# Tuning a minibinder against a fungal thioesterase domain

The target is a thioesterase domain-containing protein from Hypocreales. The site of interest combines a helical surface with the loops around it.

Target sequence: MSNGDKPNSGVSDTALDSPEGKIRAWLNLDRHDDGRLKAGDWMTALVPYLDVQATSAAQPHPSVTFTYTVQPDHCNRLQSLHGGAAATLFDFCTTMPLCLVNRPGFWQYLGVSRSLNVTYMRPARAGDEILIETHIVQVGKKLATLRGEMRRKKDGQLLSICEHLKVNIDPDVNL

The starting minibinder, 71 residues long: SKTLSQKFVEKLAEVTELRSQLVEKGLGQRPEAGRLYQEARMALSDALAGKVESGLNSLRRIARESRELLQ

Here is the predicted structure of the unmutated complex.
Amino acid sequence: MSNGDKPNSGVSDTALDSPEGKIRAWLNLDRHDDGRLKAGDWMTALVPYLDVQATSAAQPHPSVTFTYTVQPDHCNRLQSLHGGAAATLFDFCTTMPLCLVNRPGFWQYLGVSRSLNVTYMRPARAGDEILIETHIVQVGKKLATLRGEMRRKKDGQLLSICEHLKVNIDPDVNL
Amino acid sequence: SKTLSQKFVEKLAEVTELRSQLVEKGLGQRPEAGRLYQEARMALSDALAGKVESGLNSLRRIARESRELLQ
């Protein structure tokens, strides 16, 4: 086994042809050494620390659960996960369940946010392992309502919640 | 023979590896590295939109330019 085979095996035949593969393709594009690449994208610094723990395409609420370990560089001065970082994680993570149902002509580009509402109830501390549990509440042709929760893995404590409204911006499928 | 989708995935893995090499050589902060990363994101979006050949051609250019930076 070599390091060169591992990246190809992890991204290979399922990346574009399966719902979970699409999610992993987005993660793998950004999975590099903890955000040291100057990418010009705020999310790039966070994505290397995310991993997909579970997916379910089961109706009525397709879901994705991610793991994330809180990095000191993502914290505020109180050593708690910065509210902006949490919102950024929610923005990305709550969008990913759309990959379980999208196809050419239906949320192909995953839309754009109209609102992202985050409620912070308890701090996430540097070193905490977090479950980010997300699901589709409802998705139609033009609008998707998505929800997410962050829980500390060790004790199951709810840390924050998110409601995310997205608008589908797909052009005509024939174009 | 490989499908167009399989070719795309293999090239994306190559581009990702080259990006890791750029970072390891201390070149990750170069504007060129940032541009190439953003173009790879666009290529993935294009392929997921069904424009797999266009996305693949972009990734081939990105890989070539990444290798030039590594030299």
């Amino acid at each position: 086994m070599s390091n060169g085979d591992k990246p190809n095996s992890g991204v290979s035949d399922t990346a574009l042809d399966s719902p979970e593969g699409k999610i992993r393709a987005w993660l793998n594009l950004d999975r590099h050494d903890d955000g040291r690449l100057k990418a010009g994208d705020w999310m790039t610094a966070l994505v290397p620390y995310l991993d997909v723990q579970a997916t379910s395409a089961a109706q009525p609420h397709p879901s994705v659960t991610f793991t994330y370990t809180v990095q000191p560089d993502h914290c505020n001065r109180l050593q708690s996960l910065h509210g902006g970082a949490a919102a950024t994680l929610f923005d990305f993570c709550t969008t990913m369940p759309l990959c379980l149902v999208n196809r050419p002509g239906f949320w192909q580009y995953l839309g754009v946010s109209r609102s992202l509402n985050v409620t912070y109830m308890r701090p996430a501390r540097a070193g905490d392992e977090i479950l980010i549990e997300t699901h589709i509440v409802q998705v139609g042709k033009k609008l998707a309502t998505l929800r997410g929760e962050m829980r500390r893995k060790k004790d199951g404590q709810l840390l924050s919640i998110c409601e995310h409204l997205k608008v589908n911006i797909d052009p005509d499928v024939n174009l | 023979s490989k499908t167009l989708s399989q070719k795309f995935v293999e090239k994306l893995a190559e581009v990702t590896e080259l990006r890791s090499q750029l970072v390891e050589k201390g070149l990750g902060q170069r504007p060129e590295a940032g541009r190439l990363y953003q173009e790879a994101r666009m290529a993935l979006s294009d392929a997921l939109a069904g424009k797999v050949e266009s996305g693949l051609n972009s990734l081939r250019r990105i890989a070539r330019e990444s290798r030039e930076l590594l030299q």

On the target, K22, A25, W26 and L29 lie along a helix, and nearby loops carry L16, L37, Q108 and Y109. All structures and outcomes here are computed, and none has been checked by experiment. Each variant is made from the running best, initially the starting design, and compared with it.

## 1. F8->Y

Binder F8, in helix 1, rests against target L16. Would F8->Y likely compromise the binder's hold on the target?

Result: Yes, the predicted hold weakens. The variant has no reliable modelled placement, so contacts cannot explain why. The added hydroxyl may be unwelcome in a nonpolar spot.

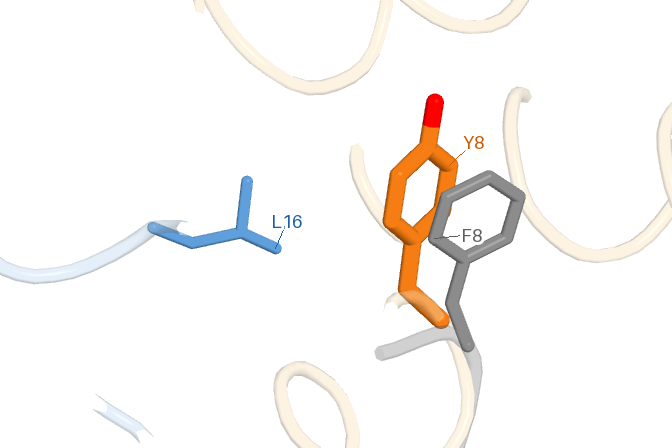
F8->Y beside target L16, with the old side chain gray, the new one orange and target residues blue. The close-ups each come from a single predicted structure, whose polar contacts are dashed; some don't hold up in repeat predictions, and the text doesn't count them.

## 2. V9->M

Binder V9, in helix 1, touches target V11, S12, A15 and L16. Is the V9->M variant predicted to bind more weakly than the running best, or more strongly?

Result: Probably neither, so V9 stays. Methionine meets target L16 and A25, while binder R19 and V23 lose contacts. Its longer reach seems only to trade one set of interactions for another.

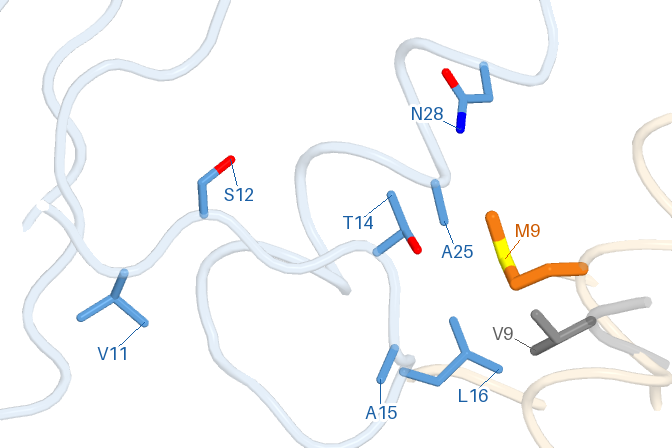
V9->M near target V11, S12, A15, L16 and A25.

## 3. R41->Y

Binder R41, in helix 2, lies against target W26 and L29 and forms a salt bridge with target D41. Is R41->Y likely to reinforce the interaction?

Result: No, it is likely left as is, and R41 stays. In a shifted pose, tyrosine touches target W26 and hydrogen-bonds to the backbone of target Y109, which may offset the lost salt bridge.

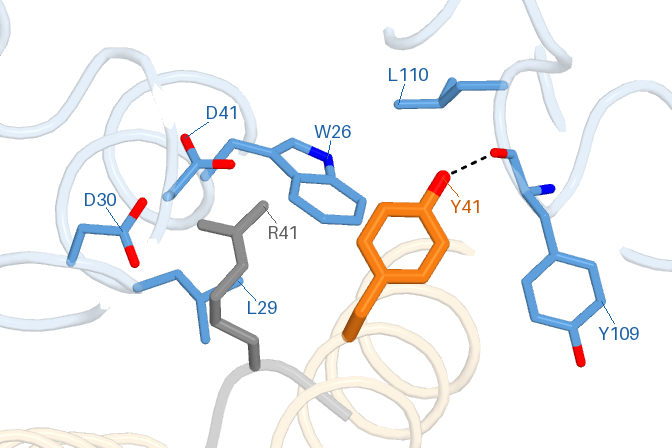
R41->Y among target W26, L29, D41 and Y109.

## 4. K51->A

Binder K51 sits in a loop and makes no lasting target contact. If the running best acquires K51->A, which way would predicted binding move?

Result: Sharply upward, by prediction, and the mutation is carried forward. Alanine only grazes target P104 and Q108, but the binder shifts, losing some helix 1 contacts while its L12 reaches target V11 and L29. Removing a long, charged side chain may allow a better overall fit.

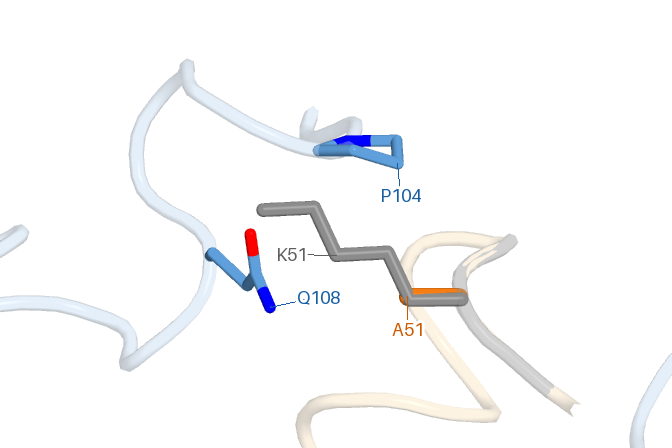
K51->A near target P104 and Q108, with the old binder laid onto the new pose.

## 5. L44->I

Binder L44, in helix 2, nestles against target A25, W26 and L29. Up, down or flat: how does L44->I affect predicted binding?

Result: Far down, as modelled, so L44 stays. No dependable binding arrangement emerges. Isoleucine is just as large but branches closer to the backbone, suggesting that this patch needs leucine's shape.

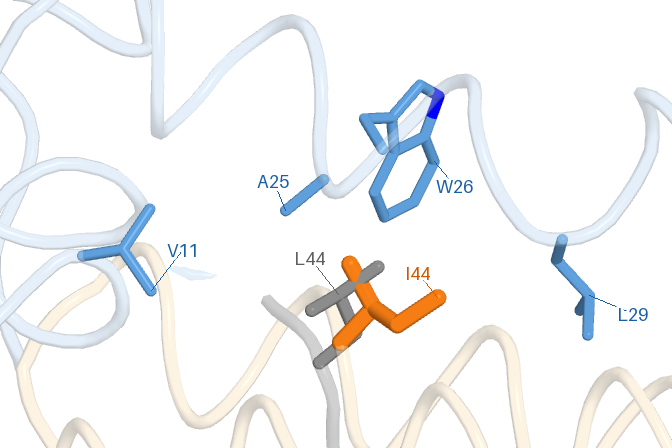
L44->I beside target A25, W26 and L29.

## 6. D46->N and A51->D

Binder D46, in helix 2, hydrogen-bonds to target Q108 and Y109, while the binder's loop residue A51 brushes target P104 and Q108. How does the variant with D46->N and A51->D compare with the running best?

Result: It probably underperforms, and neither mutation is kept. The pose shifts, asparagine bonds only to target Y109, and the new aspartate finds no steady partner. Either the lost bond or the new loop charge could be responsible.

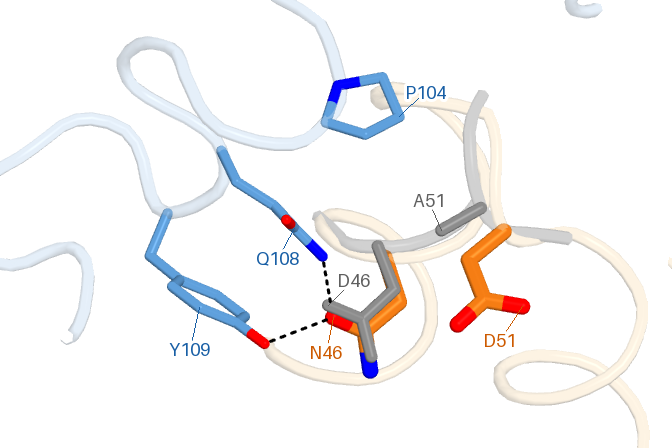
D46->N and A51->D near target P104, Q108 and Y109.

## 7. S45->F

Binder S45, in helix 2, touches target W26 and Y109 and hydrogen-bonds to the backbone of target Q108. Would S45->F likely compromise the binder's hold?

Result: Yes, severely, in the prediction, so S45 stays. Phenylalanine keeps both aromatic neighbours and reaches target L110, but gives up the hydrogen bond. Its bulk may also disturb nearby packing, as binder D46 no longer rests on target Y109.

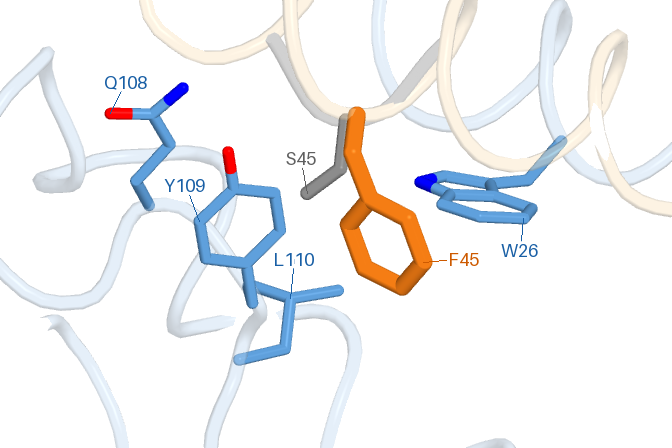
S45->F among target W26, Q108, Y109 and L110.

## 8. L48->V

Binder L48, in helix 2, contacts target L16, K22, A25 and W26, and its backbone hydrogen-bonds to that lysine. Would the L48->V variant be expected to bind more weakly or more strongly?

Result: More strongly, by prediction, and it becomes the running best. Valine sits against target K22 and C99, and in the shifted pose binder F8 regains target L16. A compact nonpolar side chain seems to fit better despite touching fewer residues.

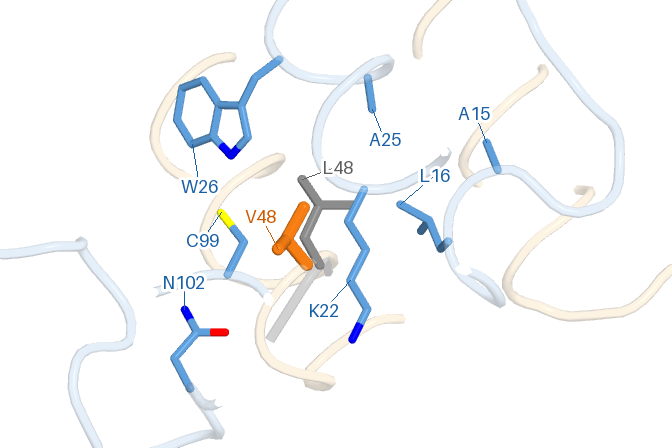
L48->V near target L16, K22, A25, W26 and C99.

## 9. L44->A

Binder L44 still covers target A25, W26 and L29. Is L44->A likely to reinforce the interaction?

Result: No, it is likely undermined, and leucine remains. Alanine reaches only target W26, and its single methyl group probably leaves the hydrophobic patch underfilled.

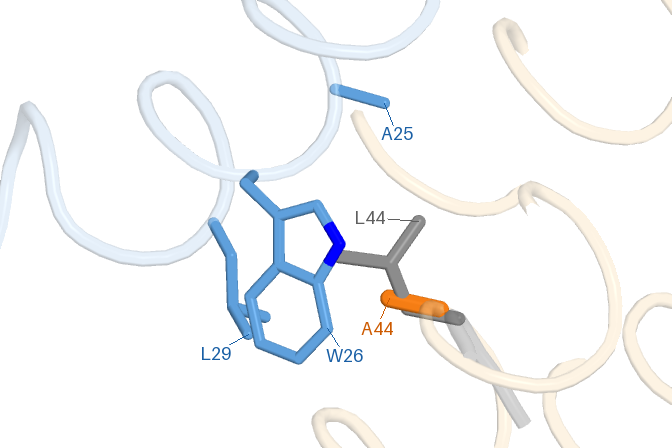
L44->A beside target A25, W26 and L29.

## 10. M42->R

Binder M42, in helix 2, leans on target Y109. If the running best acquires M42->R, which way would modelled binding move?

Result: Upward, most likely, and the mutation is kept. Arginine also leans on target Y109, and binder Y37 gains packing against target D30, though binder S45 and D46 lose contacts. A positive charge can pair well with an aromatic ring, but the contacts do not settle the cause.

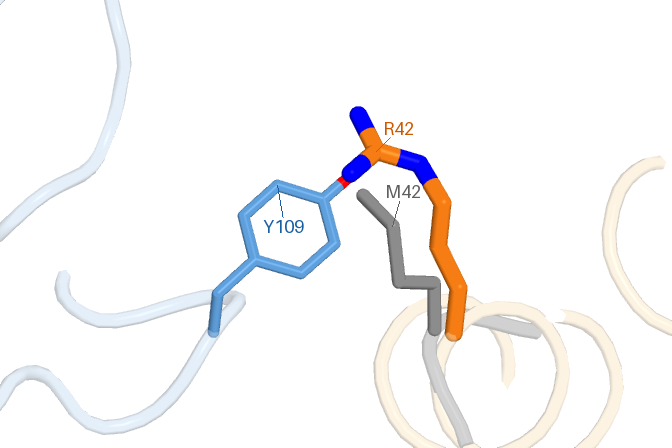
M42->R next to target Y109.

## 11. R19->V and A49->F

Binder R19, in helix 1, skims target K38 and A39, while binder A49, in helix 2, meets target R103 and Q108. Up, down or flat: how do R19->V and A49->F together affect computed binding?

Result: Steeply down, by prediction, and both are dropped. Valine just reaches target H32, while phenylalanine adds target N102 and P104. The pose shifts and binder D46 loses both its hydrogen bonds. The large ring may displace helix 2, but neither mutation can be blamed alone.

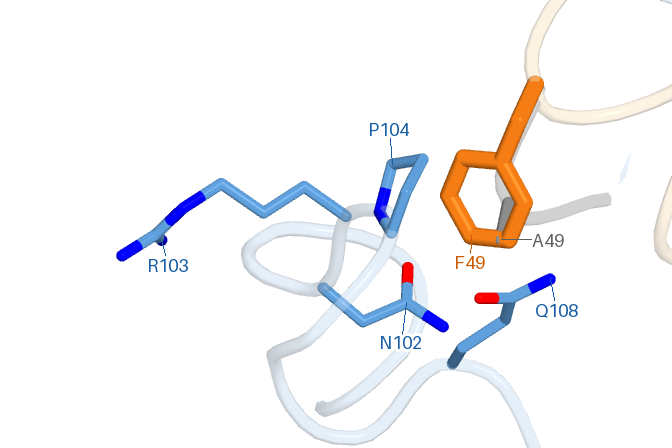
A49->F among target N102, R103, P104 and Q108.

## 12. R19->N

Binder R19 still has only glancing contact with target K38 and A39. How does R19->N compare with the running best?

Result: It probably underperforms, so R19 stays. Asparagine settles against target K38 with no other contact changes, leaving the decline unexplained.

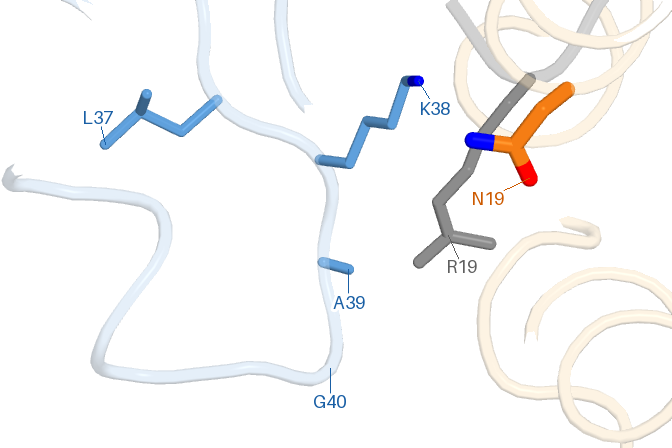
R19->N near target L37, K38, A39 and G40.

## 13. R41->Y

In the present running best, binder R41 still touches target W26 and L29 and pairs with target D41. Would R41->Y likely compromise the hold now?

Result: Unlikely; the hold is predicted to stay about the same, and arginine is retained. Tyrosine keeps both nonpolar contacts, and binder S45 and V48 pick up target W26. The salt bridge appears replaceable by packing.

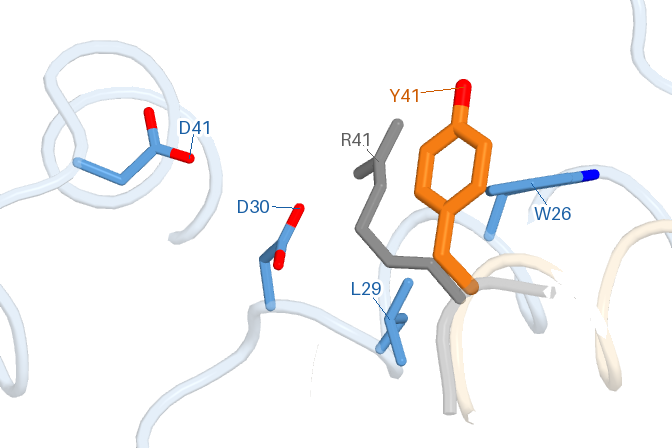
R41->Y among target W26, L29, D30 and D41.

## 14. Q6->Y and L44->V

Binder Q6, in helix 1, has no steady target partner, while binder L44 sits on target A25, W26 and L29. Is the variant with Q6->Y and L44->V predicted to bind more weakly or more strongly?

Result: Far more weakly, as modelled, and neither mutation is kept. The binder cannot be placed with confidence. Valine branches early, like isoleucine, making position 44 the natural suspect, though the tyrosine may contribute.

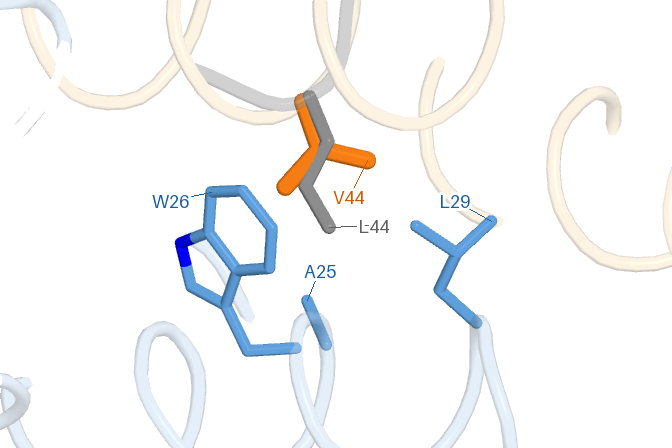
L44->V beside target A25, W26 and L29, with the variant laid onto the earlier design's pose.

## 15. V48->Q

Binder V48 rests against target K22 and C99. Is V48->Q likely to reinforce the interaction?

Result: No, it is likely much undermined, so V48 stays. Glutamine hydrogen-bonds to target W26 and the backbones of target A15 and K22, but leaves target C99, and binder L44 loses target L29. The new bonds may not repay the cost of stripping water from a polar group and disturbing the packing.

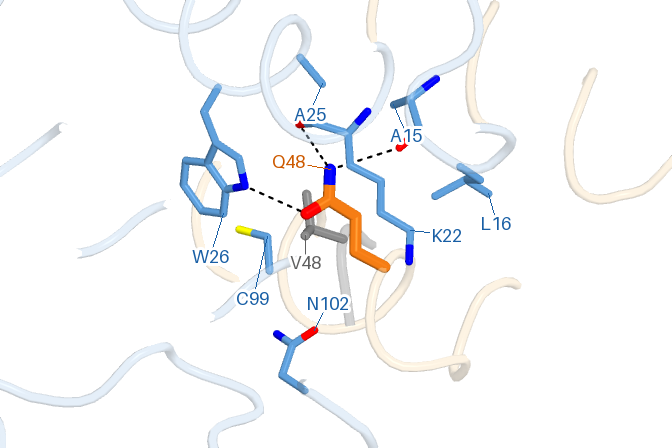
V48->Q near target A15, K22, W26 and C99.

## 16. T16->V and L22->M

In the binder's helix 1, T16 lightly touches target N28, L29 and R31, while binder L22 has no lasting target contact. If the running best acquires T16->V and L22->M, which way would predicted binding move?

Result: Upward, most likely, and both are carried forward. Valine presses against target L29, methionine finds no steady partner, and binder R41 loses target W26. Swapping a hydroxyl for a methyl plausibly suits the target's leucine, but the two mutations are not tested separately.

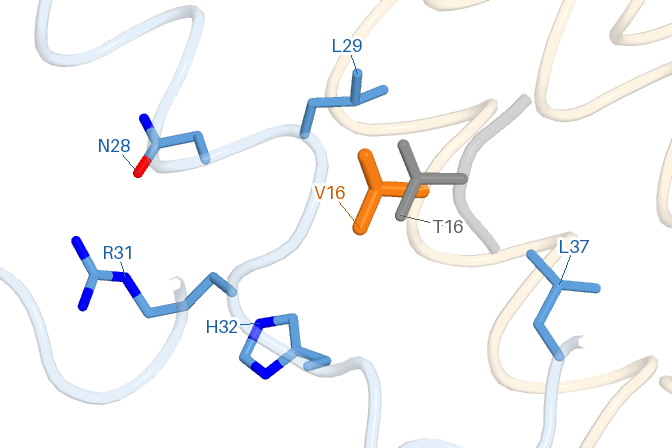
T16->V near target N28, L29 and R31.

## 17. R42->G and L44->Y

Binder R42 lies against target Y109, and binder L44 against target A25, W26 and L29. How does the variant with R42->G and L44->Y compare with the running best?

Result: It probably underperforms by a wide margin and is set aside. No trustworthy pose emerges. Tyrosine may overfill leucine's place, while glycine removes a side chain and may loosen helix 2.

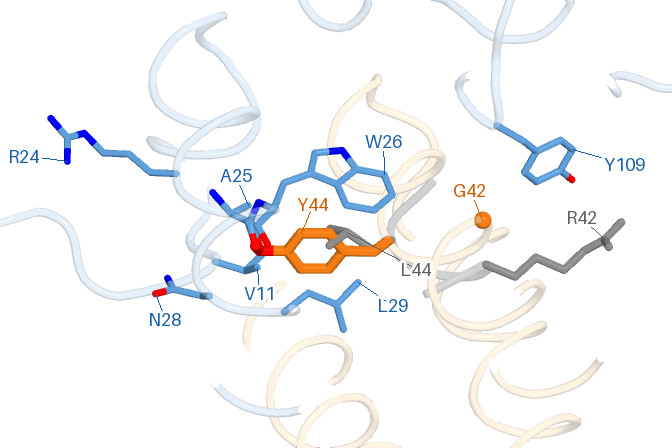
R42->G and L44->Y near target A25, W26, L29 and Y109.

## What this target wants

The best design overall is variant 16, which carries T16->V, L22->M, M42->R, L48->V and K51->A. It is predicted to bind far better than the start, and its interface is modelled with confidence.

Final sequence: SKTLSQKFVEKLAEVVELRSQMVEKGLGQRPEAGRLYQEARRALSDAVAGAVESGLNSLRRIARESRELLQ

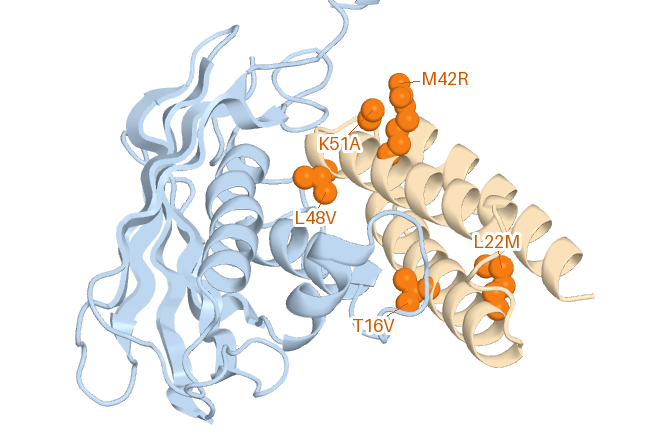
The final complex, with the target pale blue, the binder pale orange and side chains that differ from the start as orange spheres.

The predictions favor an interface built on the binder's helix 2. Leucine at 44 suits target A25, W26 and L29, and compact, nonpolar valine at 48 suits target K22 and C99. Facing the target loop that holds Q108 and Y109, they favor arginine at 42, serine at 45 and alanine at 51. Aspartate at 46 and alanine at 49 also look worth keeping, though that evidence comes from paired mutations. Position 41 accepts arginine or tyrosine.

On helix 1, the predictions favor phenylalanine at 8 against target L16, arginine at 19 and, tentatively, valine at 16 against target L29. Position 9 accepts valine or methionine.

They argue against reshaping binder position 44, adding a large ring at 45 or possibly 49, and placing a polar side chain such as glutamine at 48, even when the change creates new contacts.